A helical lysine, flanked by other positive charges and by hydrophobic side chains, stands out in this site on a HicA-family addiction module toxin from Candidatus Atribacteria bacterium HGW-Atribacteria-1. The binder is a nanobody, numbered sequentially along its chain rather than by an antibody convention. However believable they look, all structures and binding effects here are computed, not measured.

Target sequence: MSKYPIISGKRLIKALLKEGYIVYKGRRGKLGKGSHVSMKHPNNNRIITIVPNTSKDITKGLLATIRRQLNLSKEEFIKILSNS

Starting nanobody: QVQLVESGGGSVQPGESLRLSCQASGRSSSLDAMAWYRQAPGKQRELVARIAYRGGTTYGDSAWGRFTISRDNTRNTVYLQMTSLNVEDTAVYYCNGLDYDEDDDDPIYEYWGRGTQVTVSS

Predicted structure:
Amino acid sequence: MSKYPIISGKRLIKALLKEGYIVYKGRRGKLGKGSHVSMKHPNNNRIITIVPNTSKDITKGLLATIRRQLNLSKEEFIKILSNS
Amino acid sequence: QVQLVESGGGSVQPGESLRLSCQASGRSSSLDAMAWYRQAPGKQRELVARIAYRGGTTYGDSAWGRFTISRDNTRNTVYLQMTSLNVEDTAVYYCNGLDYDEDDDDPIYEYWGRGTQVTVSS
């Protein structure tokens, strides 16, 4: 059962930064022109995601994708989203 | 405008400890992440440690097991406790701050302090 809160892309980025995820430019570089932000786990550079840099709410499907890419349990992810 | 001000640098002998502090001024809220970098003579600047608002930490290779980063969000301050110092730790240590302003189209703001000198010599 999915209990994801409603959250925008920009607020998700800030929530992840507060938890310790790192903004970076991937091998593609300059793709962060207000469209998407690449983020990685602080201690495992193979755990990465890309979050839309948008004021619009993220769909539940995309939230689930981001959660899985970050290797987070649903409970862990919901806690991060609630701390935004 | 955010300004980062380092303190606590100085000269010590090998094996001694130092505690660096960095305070962010010019804003009331804490930065999303803060870090310490260092640059030794003739070397590239390298990450020493990073700490997120909620306490998640990352340590660079040079800090392993000897340095501890911490922060006090109510004082907008980050600390680096350095122990078992050796000559190779001689460097300028720079405070770094990062904030994501979700109200801005170009939202990522990075701040650097002027640095504080740490010298380890016998």
């Amino acid at each position: 059962m999915s209990k994801y809160p409603i959250i925008s892309g920009k607020r998700l980025i800030k929530a992840l930064l507060k938890e310790g995820y790192i903004v970076y430019k991937g091998r593609r570089g300059k793709l962060g022109k207000g469209s998407h932000v690449s983020m990685k786990h602080p201690n495992n550079n193979r755990i990465i995601t890309i979050v839309p840099n948008t004021s619009k709410d993220i769909t539940k499907g995309l939230l689930a994708t981001i959660r899985r890419q970050l290797n987070l349990s649903k409970e862990e992810f919901i806690k991060i989203l609630s701390n935004s | 405008q955010v300004q980062l001000v380092e303190s606590g640098g100085g000269s010590v002998q090998p094996g001694e400890s130092l505690r660096l502090s960095c305070q962010a001024s010019g804003r009331s809220s804490s930065l999303d992440a803060m870090a310490w970098y260092r640059q030794a003579p003739g070397k590239q600047r390298e990450l020493v440690a990073r700490i997120a608002y909620r306490g998640g930490t990352t340590y660079g290779d040079s800090a392993w097991g000897r340095f501890t980063i911490s922060r006090d969000n109510t004082r907008n301050t980050v600390y680096l406790q350095m122990t078992s110092l050796n000559v190779e730790d001689t460097a300028v240590y720079y405070c770094n701050g990062l904030d994501y302003d979700e109200d801005d189209d170009d939202p990522i703001y990075e701040y650097w302090g002027r640095g504080t000198q740490v010298t380890v010599s016998s």

That lysine is the target's Lys14, which meets the binder's CDR1 and CDR3 loops, while CDR2 lies near the end of the same helix. Each variant is compared with the parent sequence, the best design up to that point.

## Tyr53Phe

The binder's Tyr53, in CDR2, rests against the target's Lys18. What happens when phenylalanine takes its place?

Prediction: Binding is essentially unchanged, and the parent sequence stays. Phe53 keeps the Lys18 contact, although the binder's Arg54 loses its packing against the target's Glu19. The hydroxyl appears dispensable.

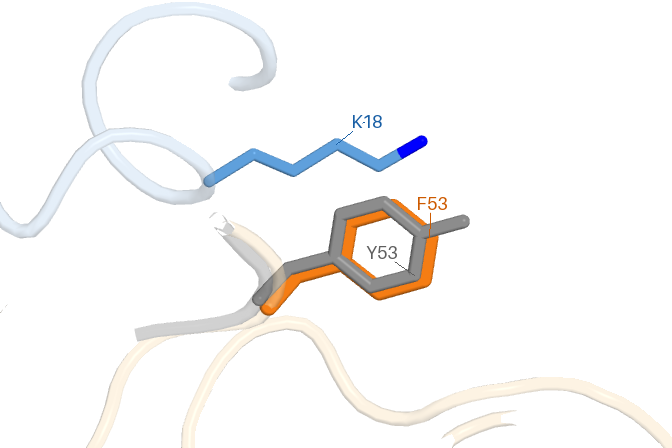
Tyr53Phe beside the target's Lys18, with the old side chain gray, the new one orange and target residues blue. In every panel, a dashed line is a polar contact in that particular model; the text goes by what most predictions agree on, which may be fewer bonds.

## Ala52Tyr

Ala52, in CDR2, only grazes the target's Leu17, Lys18, Glu19 and Gly20. How does tyrosine fare here?

Prediction: The variant is a far poorer predicted binder and is dropped. No reliable complex emerges. The alanine probably occupies a gap too tight for an aromatic ring.

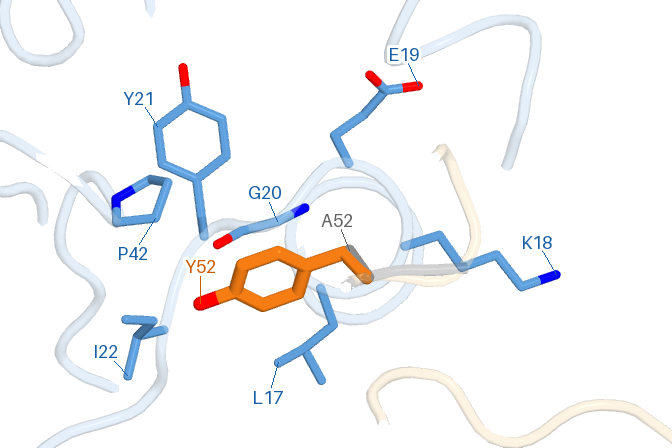
Ala52Tyr overlaid on the parent's pose, near target residues Leu17 through Ile22 and Pro42.

## Arg54Asn

Arg54, in CDR2, lies against the target's Lys18, Glu19 and Asn83. It forms a salt bridge with Glu19, a backbone-to-backbone hydrogen bond with Lys18 and another hydrogen bond to the Asn83 backbone. What does asparagine do?

Prediction: The replacement is expected to reduce affinity sharply and is discarded. The binding geometry becomes uncertain, plausibly because short, neutral asparagine offers neither arginine's reach nor its charge.

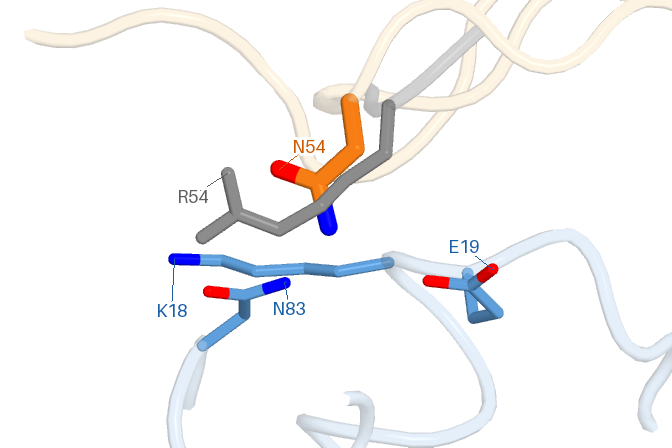
Arg54Asn with the target's Lys18, Glu19 and Asn83.

## Tyr100Pro

Tyr100, in CDR3, covers the target's Lys10, Ile13, Lys14 and Leu17. It hydrogen-bonds to Asn53 and, through its own backbone, to Lys14. What follows from a proline here?

Prediction: Computed affinity decreases steeply, so the parent sequence stands. The nanobody cannot be placed with confidence. Proline restricts the backbone and may distort the stretch of loop that holds Lys14.

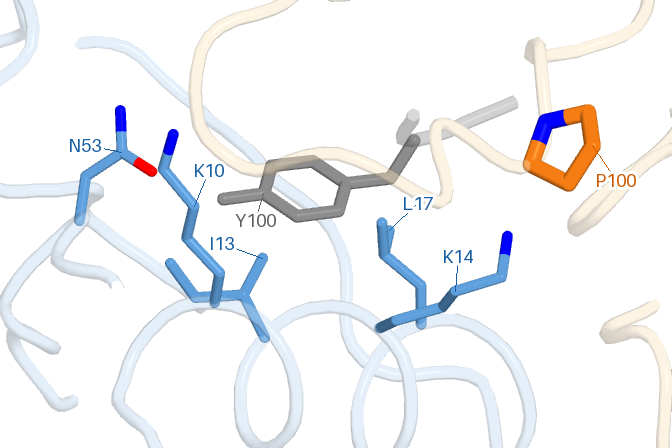
Tyr100Pro overlaid on the parent's pose, with the target's Lys10, Ile13, Lys14, Leu17 and Asn53.

## Glu102Trp

Glu102, in CDR3, touches the target's Lys10 and Lys14 and forms a salt bridge with Arg11. How does tryptophan compare?

Prediction: Modelled binding is reduced, and the replacement is left behind. There is no dependable structure to inspect, but a bulky, largely nonpolar ring may fit badly among three charged side chains.

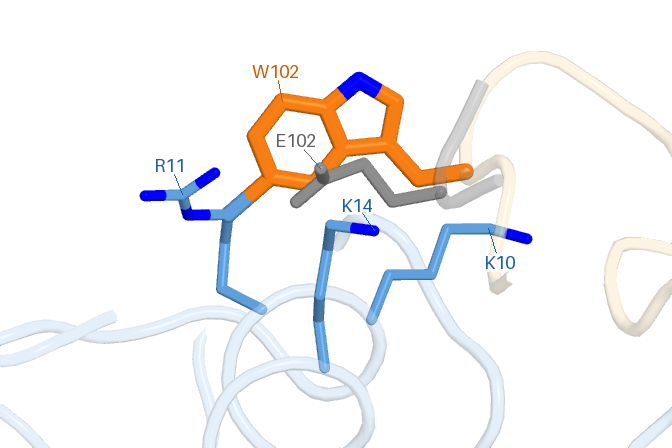
Glu102Trp among the target's Lys10, Arg11 and Lys14.

## Arg50Met

Arg50, at the start of CDR2, leans on the target's Ile22. What is the effect of methionine?

Prediction: This is a much poorer predicted binder, with no convincing pose, and it is not kept. Methionine would ordinarily suit an isoleucine neighbor, so the contact does not explain the loss.

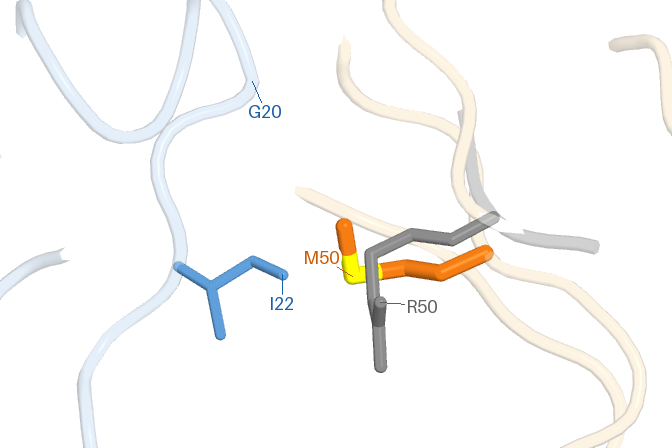
Arg50Met near the target's Gly20 and Ile22.

## Tyr53His

What if Tyr53, the CDR2 ring lying on the target's Lys18, becomes histidine?

Prediction: Expected affinity decreases, and tyrosine stays. The complex is no longer well defined. Since phenylalanine is tolerated, the lysine's hydrocarbon stem may need a larger, less polar ring than histidine provides.

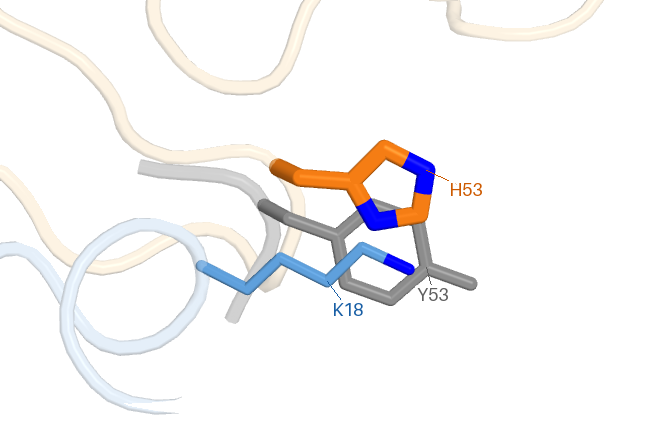
Tyr53His next to the target's Lys18.

## Tyr100Ala

Tyr100 spans the target's Lys10, Ile13, Lys14 and Leu17, with hydrogen bonds to Lys14 and Asn53. What comes of trimming it to alanine?

Prediction: Modelled binding is about the same, and the parent sequence is retained. Ala100 touches only Lys14, preserving the backbone hydrogen bond. Elsewhere, the binder's Asp32 gains contact with the target's Leu17 and Lys18, while a few other contacts lapse. These shifts may offset the missing ring, and the result suggests that proline's problem lies in the backbone.

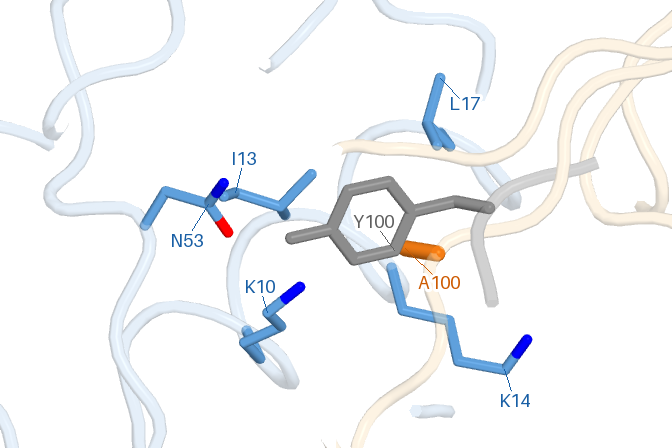
Tyr100Ala with the target's Lys10, Ile13, Lys14, Leu17 and Asn53.

## Tyr100Phe

Besides lying across the target helix, Tyr100 hydrogen-bonds to the target's Asn53. How does phenylalanine, which lacks the hydroxyl, perform?

Prediction: The variant is a better predicted binder and becomes the parent sequence. Phe100 still covers Lys10, Ile13, Lys14 and Leu17 and keeps the backbone bond to Lys14, giving up only the Asn53 bond. The hydroxyl may cost more to strip of water than that bond repays, which could also explain why tyrosine does no better than alanine.

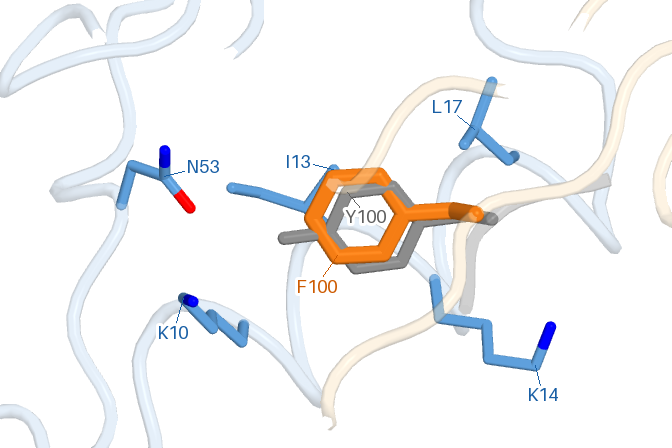
Tyr100Phe against the target's Lys10, Ile13, Lys14 and Leu17, with Asn53 nearby.

## Ile108Trp

Ile108, further along CDR3, contacts the target's Leu31. What does tryptophan do in this position?

Prediction: The replacement is expected to enhance affinity and joins Tyr100Phe in the parent sequence. Trp108 reaches the target's Ile13, Leu17, Val23, Leu31 and Val37 and hydrogen-bonds to the Gly32 backbone. The binder's Leu98 loses contact with Leu17, while its Ala52 and Thr58 settle against the target's Lys18 and Ile22, respectively. The indole probably fills a hydrophobic hollow that isoleucine only borders.

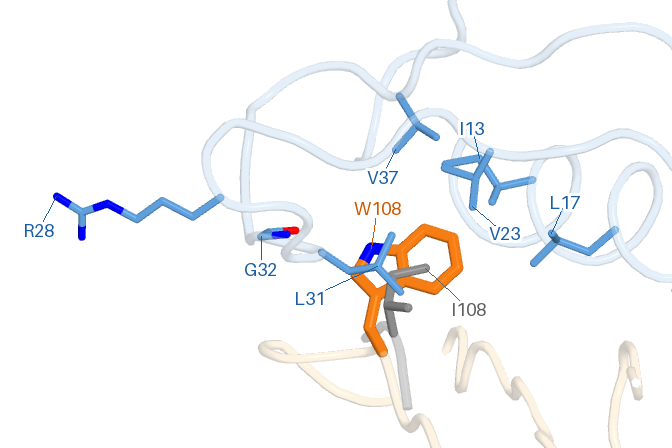
Ile108Trp with the target's Ile13, Leu17, Val23, Leu31, Gly32 and Val37.

## Arg54Lys

Arg54 pairs with the target's Glu19, bonds to the backbones of Lys18 and Asn83, and sits close to the like charge of Lys18. What changes with lysine?

Prediction: Computed affinity holds roughly steady, and arginine stays. Lys54 retains the Glu19 salt bridge and the Lys18 backbone bond but loses Asn83. Set beside the asparagine result, this suggests that a long, positive side chain matters more than the Asn83 contact.

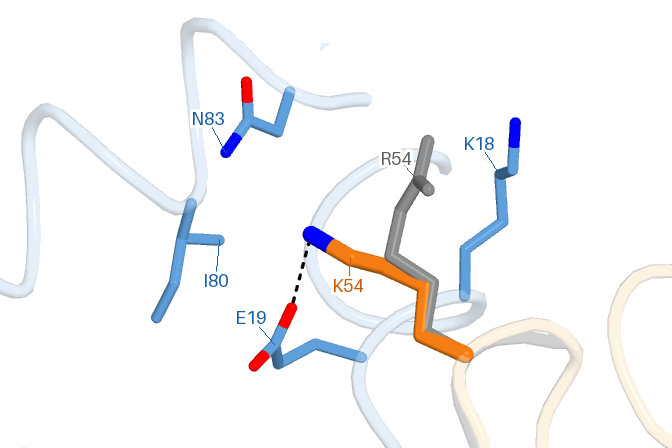
Arg54Lys with the target's Lys18, Glu19, Ile80 and Asn83.

## Asp32Gln

Asp32, in CDR1, touches the target's Lys14 and Lys18 and forms a salt bridge with Lys14. How does glutamine fare?

Prediction: Modelled binding is greatly reduced, and the variant is set aside. Gln32 contacts Lys14 and Leu17 but cannot form a salt bridge. The binder's Asp99 also loses its bridge to Lys14, and although Glu102 gains one, that apparently does not compensate.

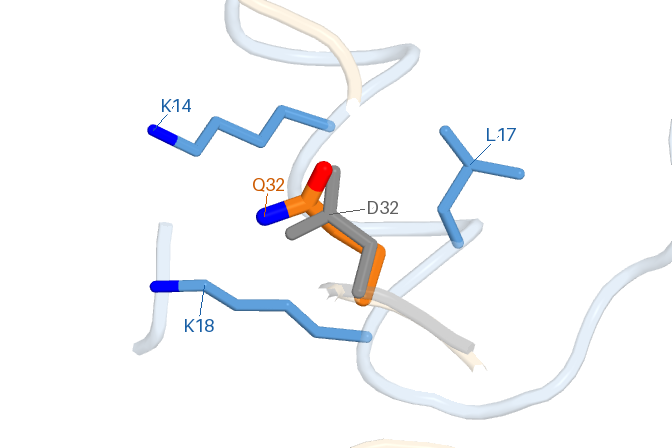
Asp32Gln near the target's Lys14, Leu17 and Lys18.

## Glu102Gln

Glu102 now lies against the target's Lys10, Arg11 and Lys14, with a salt bridge to Arg11. What is the effect of glutamine, its neutral counterpart?

Prediction: Expected binding is practically unchanged, so glutamate remains. Gln102 touches the same residues without the salt bridge. Given the tryptophan result, a slim polar side chain seems to matter more here than charge.

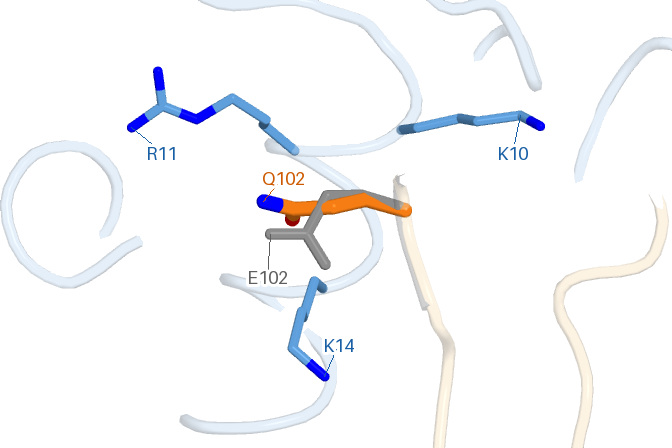
Glu102Gln among the target's Lys10, Arg11 and Lys14.

## Gly56Glu

Gly56, in CDR2, makes only glancing contact with the target's Glu19. What happens with a glutamate here?

Prediction: The variant is an equivalent predicted binder and is not adopted. Glu56 meets the target's Gly20 and Pro42 and hydrogen-bonds to Asn43, while the binder's Ala52 slips off Lys18. The new contacts may merely balance the costs, including the loss of glycine's flexibility.

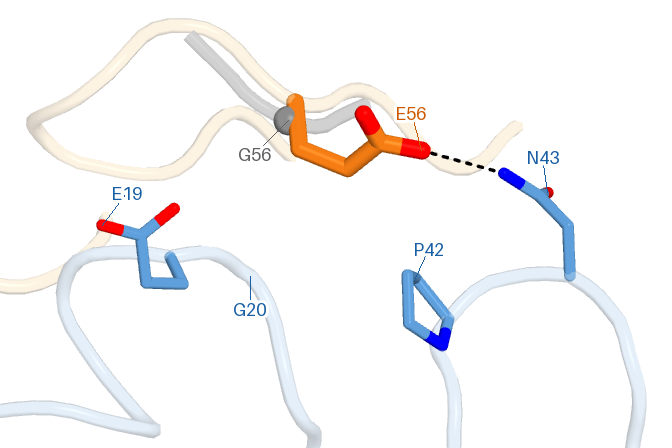
Gly56Glu with the target's Glu19, Gly20, Pro42 and Asn43.

## Asp105Trp

Asp105, in CDR3, just brushes the target's Lys10. How does tryptophan compare?

Prediction: Computed affinity hardly moves, and the parent sequence stays. Trp105 hydrogen-bonds to Lys10 through its backbone, but the ring finds no packing partner. With no hollow to fill, the extra bulk seems to offer nothing.

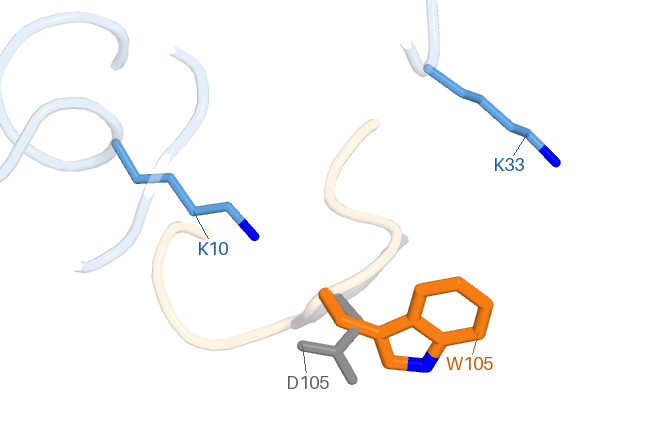
Asp105Trp near the target's Lys10 and Lys33.

## Asp99Tyr

Asp99, in CDR3, forms a salt bridge with the target's Lys14. What follows when it becomes tyrosine?

Prediction: Modelled binding is improved, and the replacement enters the parent sequence. Tyr99 loses the salt bridge and scarcely reaches Lys14, so the contacts do not account for the gain. Perhaps removing a charge from this very acidic loop eases internal repulsion.

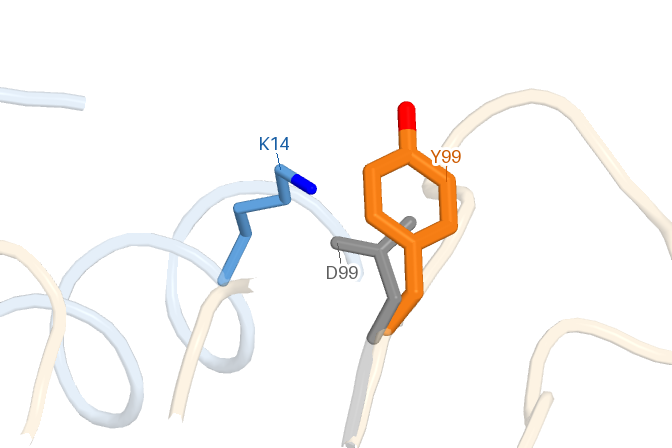
Asp99Tyr beside the target's Lys14.

## Asp32Thr

With Tyr99 in place, Asp32 still pairs with the target's Lys14 and touches Lys18. What does threonine do?

Prediction: The replacement is expected to reduce affinity greatly and is rejected. Thr32 rests on Leu17 and Lys18, leaving Lys14 altogether. The binder's Thr58 also loses its hydrogen bond to the target's Pro42, and Trp108 loses contact with Ile13. The salt bridge may help position the whole interface.

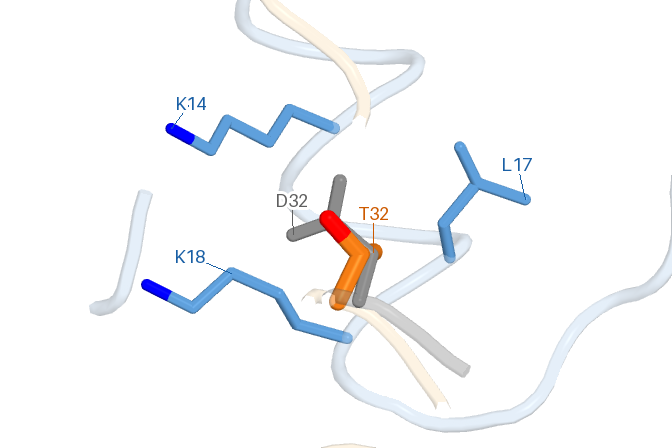
Asp32Thr with the target's Lys14, Leu17 and Lys18.

## Asp32Gln with Tyr99

Asp32 contacts the target's Lys14 and Lys18, with a salt bridge to the former. How does glutamine fare now that the parent sequence carries Tyr99?

Prediction: The variant is a poorer predicted binder, though by less than before, and aspartate stays. Gln32 again touches Lys14 and Leu17 without a salt bridge, and the binder's Phe100 loses its backbone bond to Lys14. Both neutral residues tried here point to a need for negative charge.

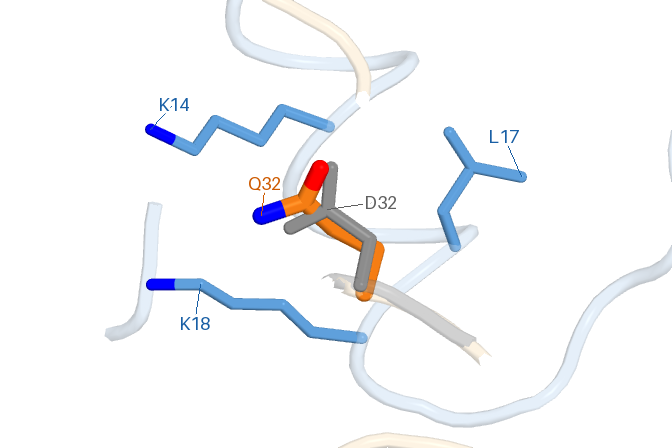
Asp32Gln in the Tyr99 background, near the target's Lys14, Leu17 and Lys18.

## What the target asks of a binder

The best design overall carries Asp99Tyr/Tyr100Phe/Ile108Trp. It is a far better predicted binder than the starting nanobody, and its interface is modelled with confidence.

Final nanobody: QVQLVESGGGSVQPGESLRLSCQASGRSSSLDAMAWYRQAPGKQRELVARIAYRGGTTYGDSAWGRFTISRDNTRNTVYLQMTSLNVEDTAVYYCNGLYFDEDDDDPWYEYWGRGTQVTVSS

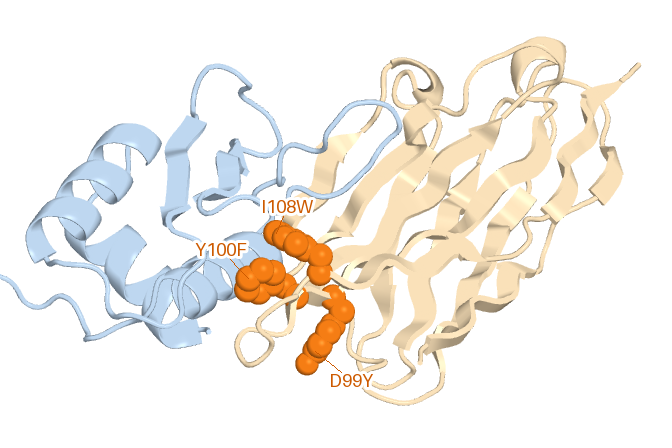
The whole final complex, with the target pale blue, the binder pale orange and the side chains that differ from the start as orange spheres.

The predictions favor a binder that holds the target's Lys14 while covering the hydrophobic surface beside it. Aspartate at binder position 32 supplies a salt bridge, and phenylalanine at 100 adds a backbone hydrogen bond and lies across Ile13 and Leu17. Tryptophan at 108 suits the hollow lined by those two target residues and by Val23, Leu31 and Val37. Tyrosine is preferred to aspartate at 99, for reasons that remain unclear.

In CDR2, the predictions favor arginine at 50, a small residue at 52, tyrosine or phenylalanine at 53 against the target's Lys18, and arginine or lysine at 54 near the helix end. The final model lacks the salt bridge to Glu19, so length may count at 54 as much as charge. In CDR3, position 102 accepts glutamate or glutamine, and the final model also pairs the binder's Glu110 with the target's Lys25, a contact no variant tests.

The replacements to avoid, by these predictions, are neutral residues at 32, methionine at 50, bulky rings at 52 or 102, histidine at 53, asparagine at 54 and proline at 100. Simply adding contacts at 56 or 105 brings no expected gain.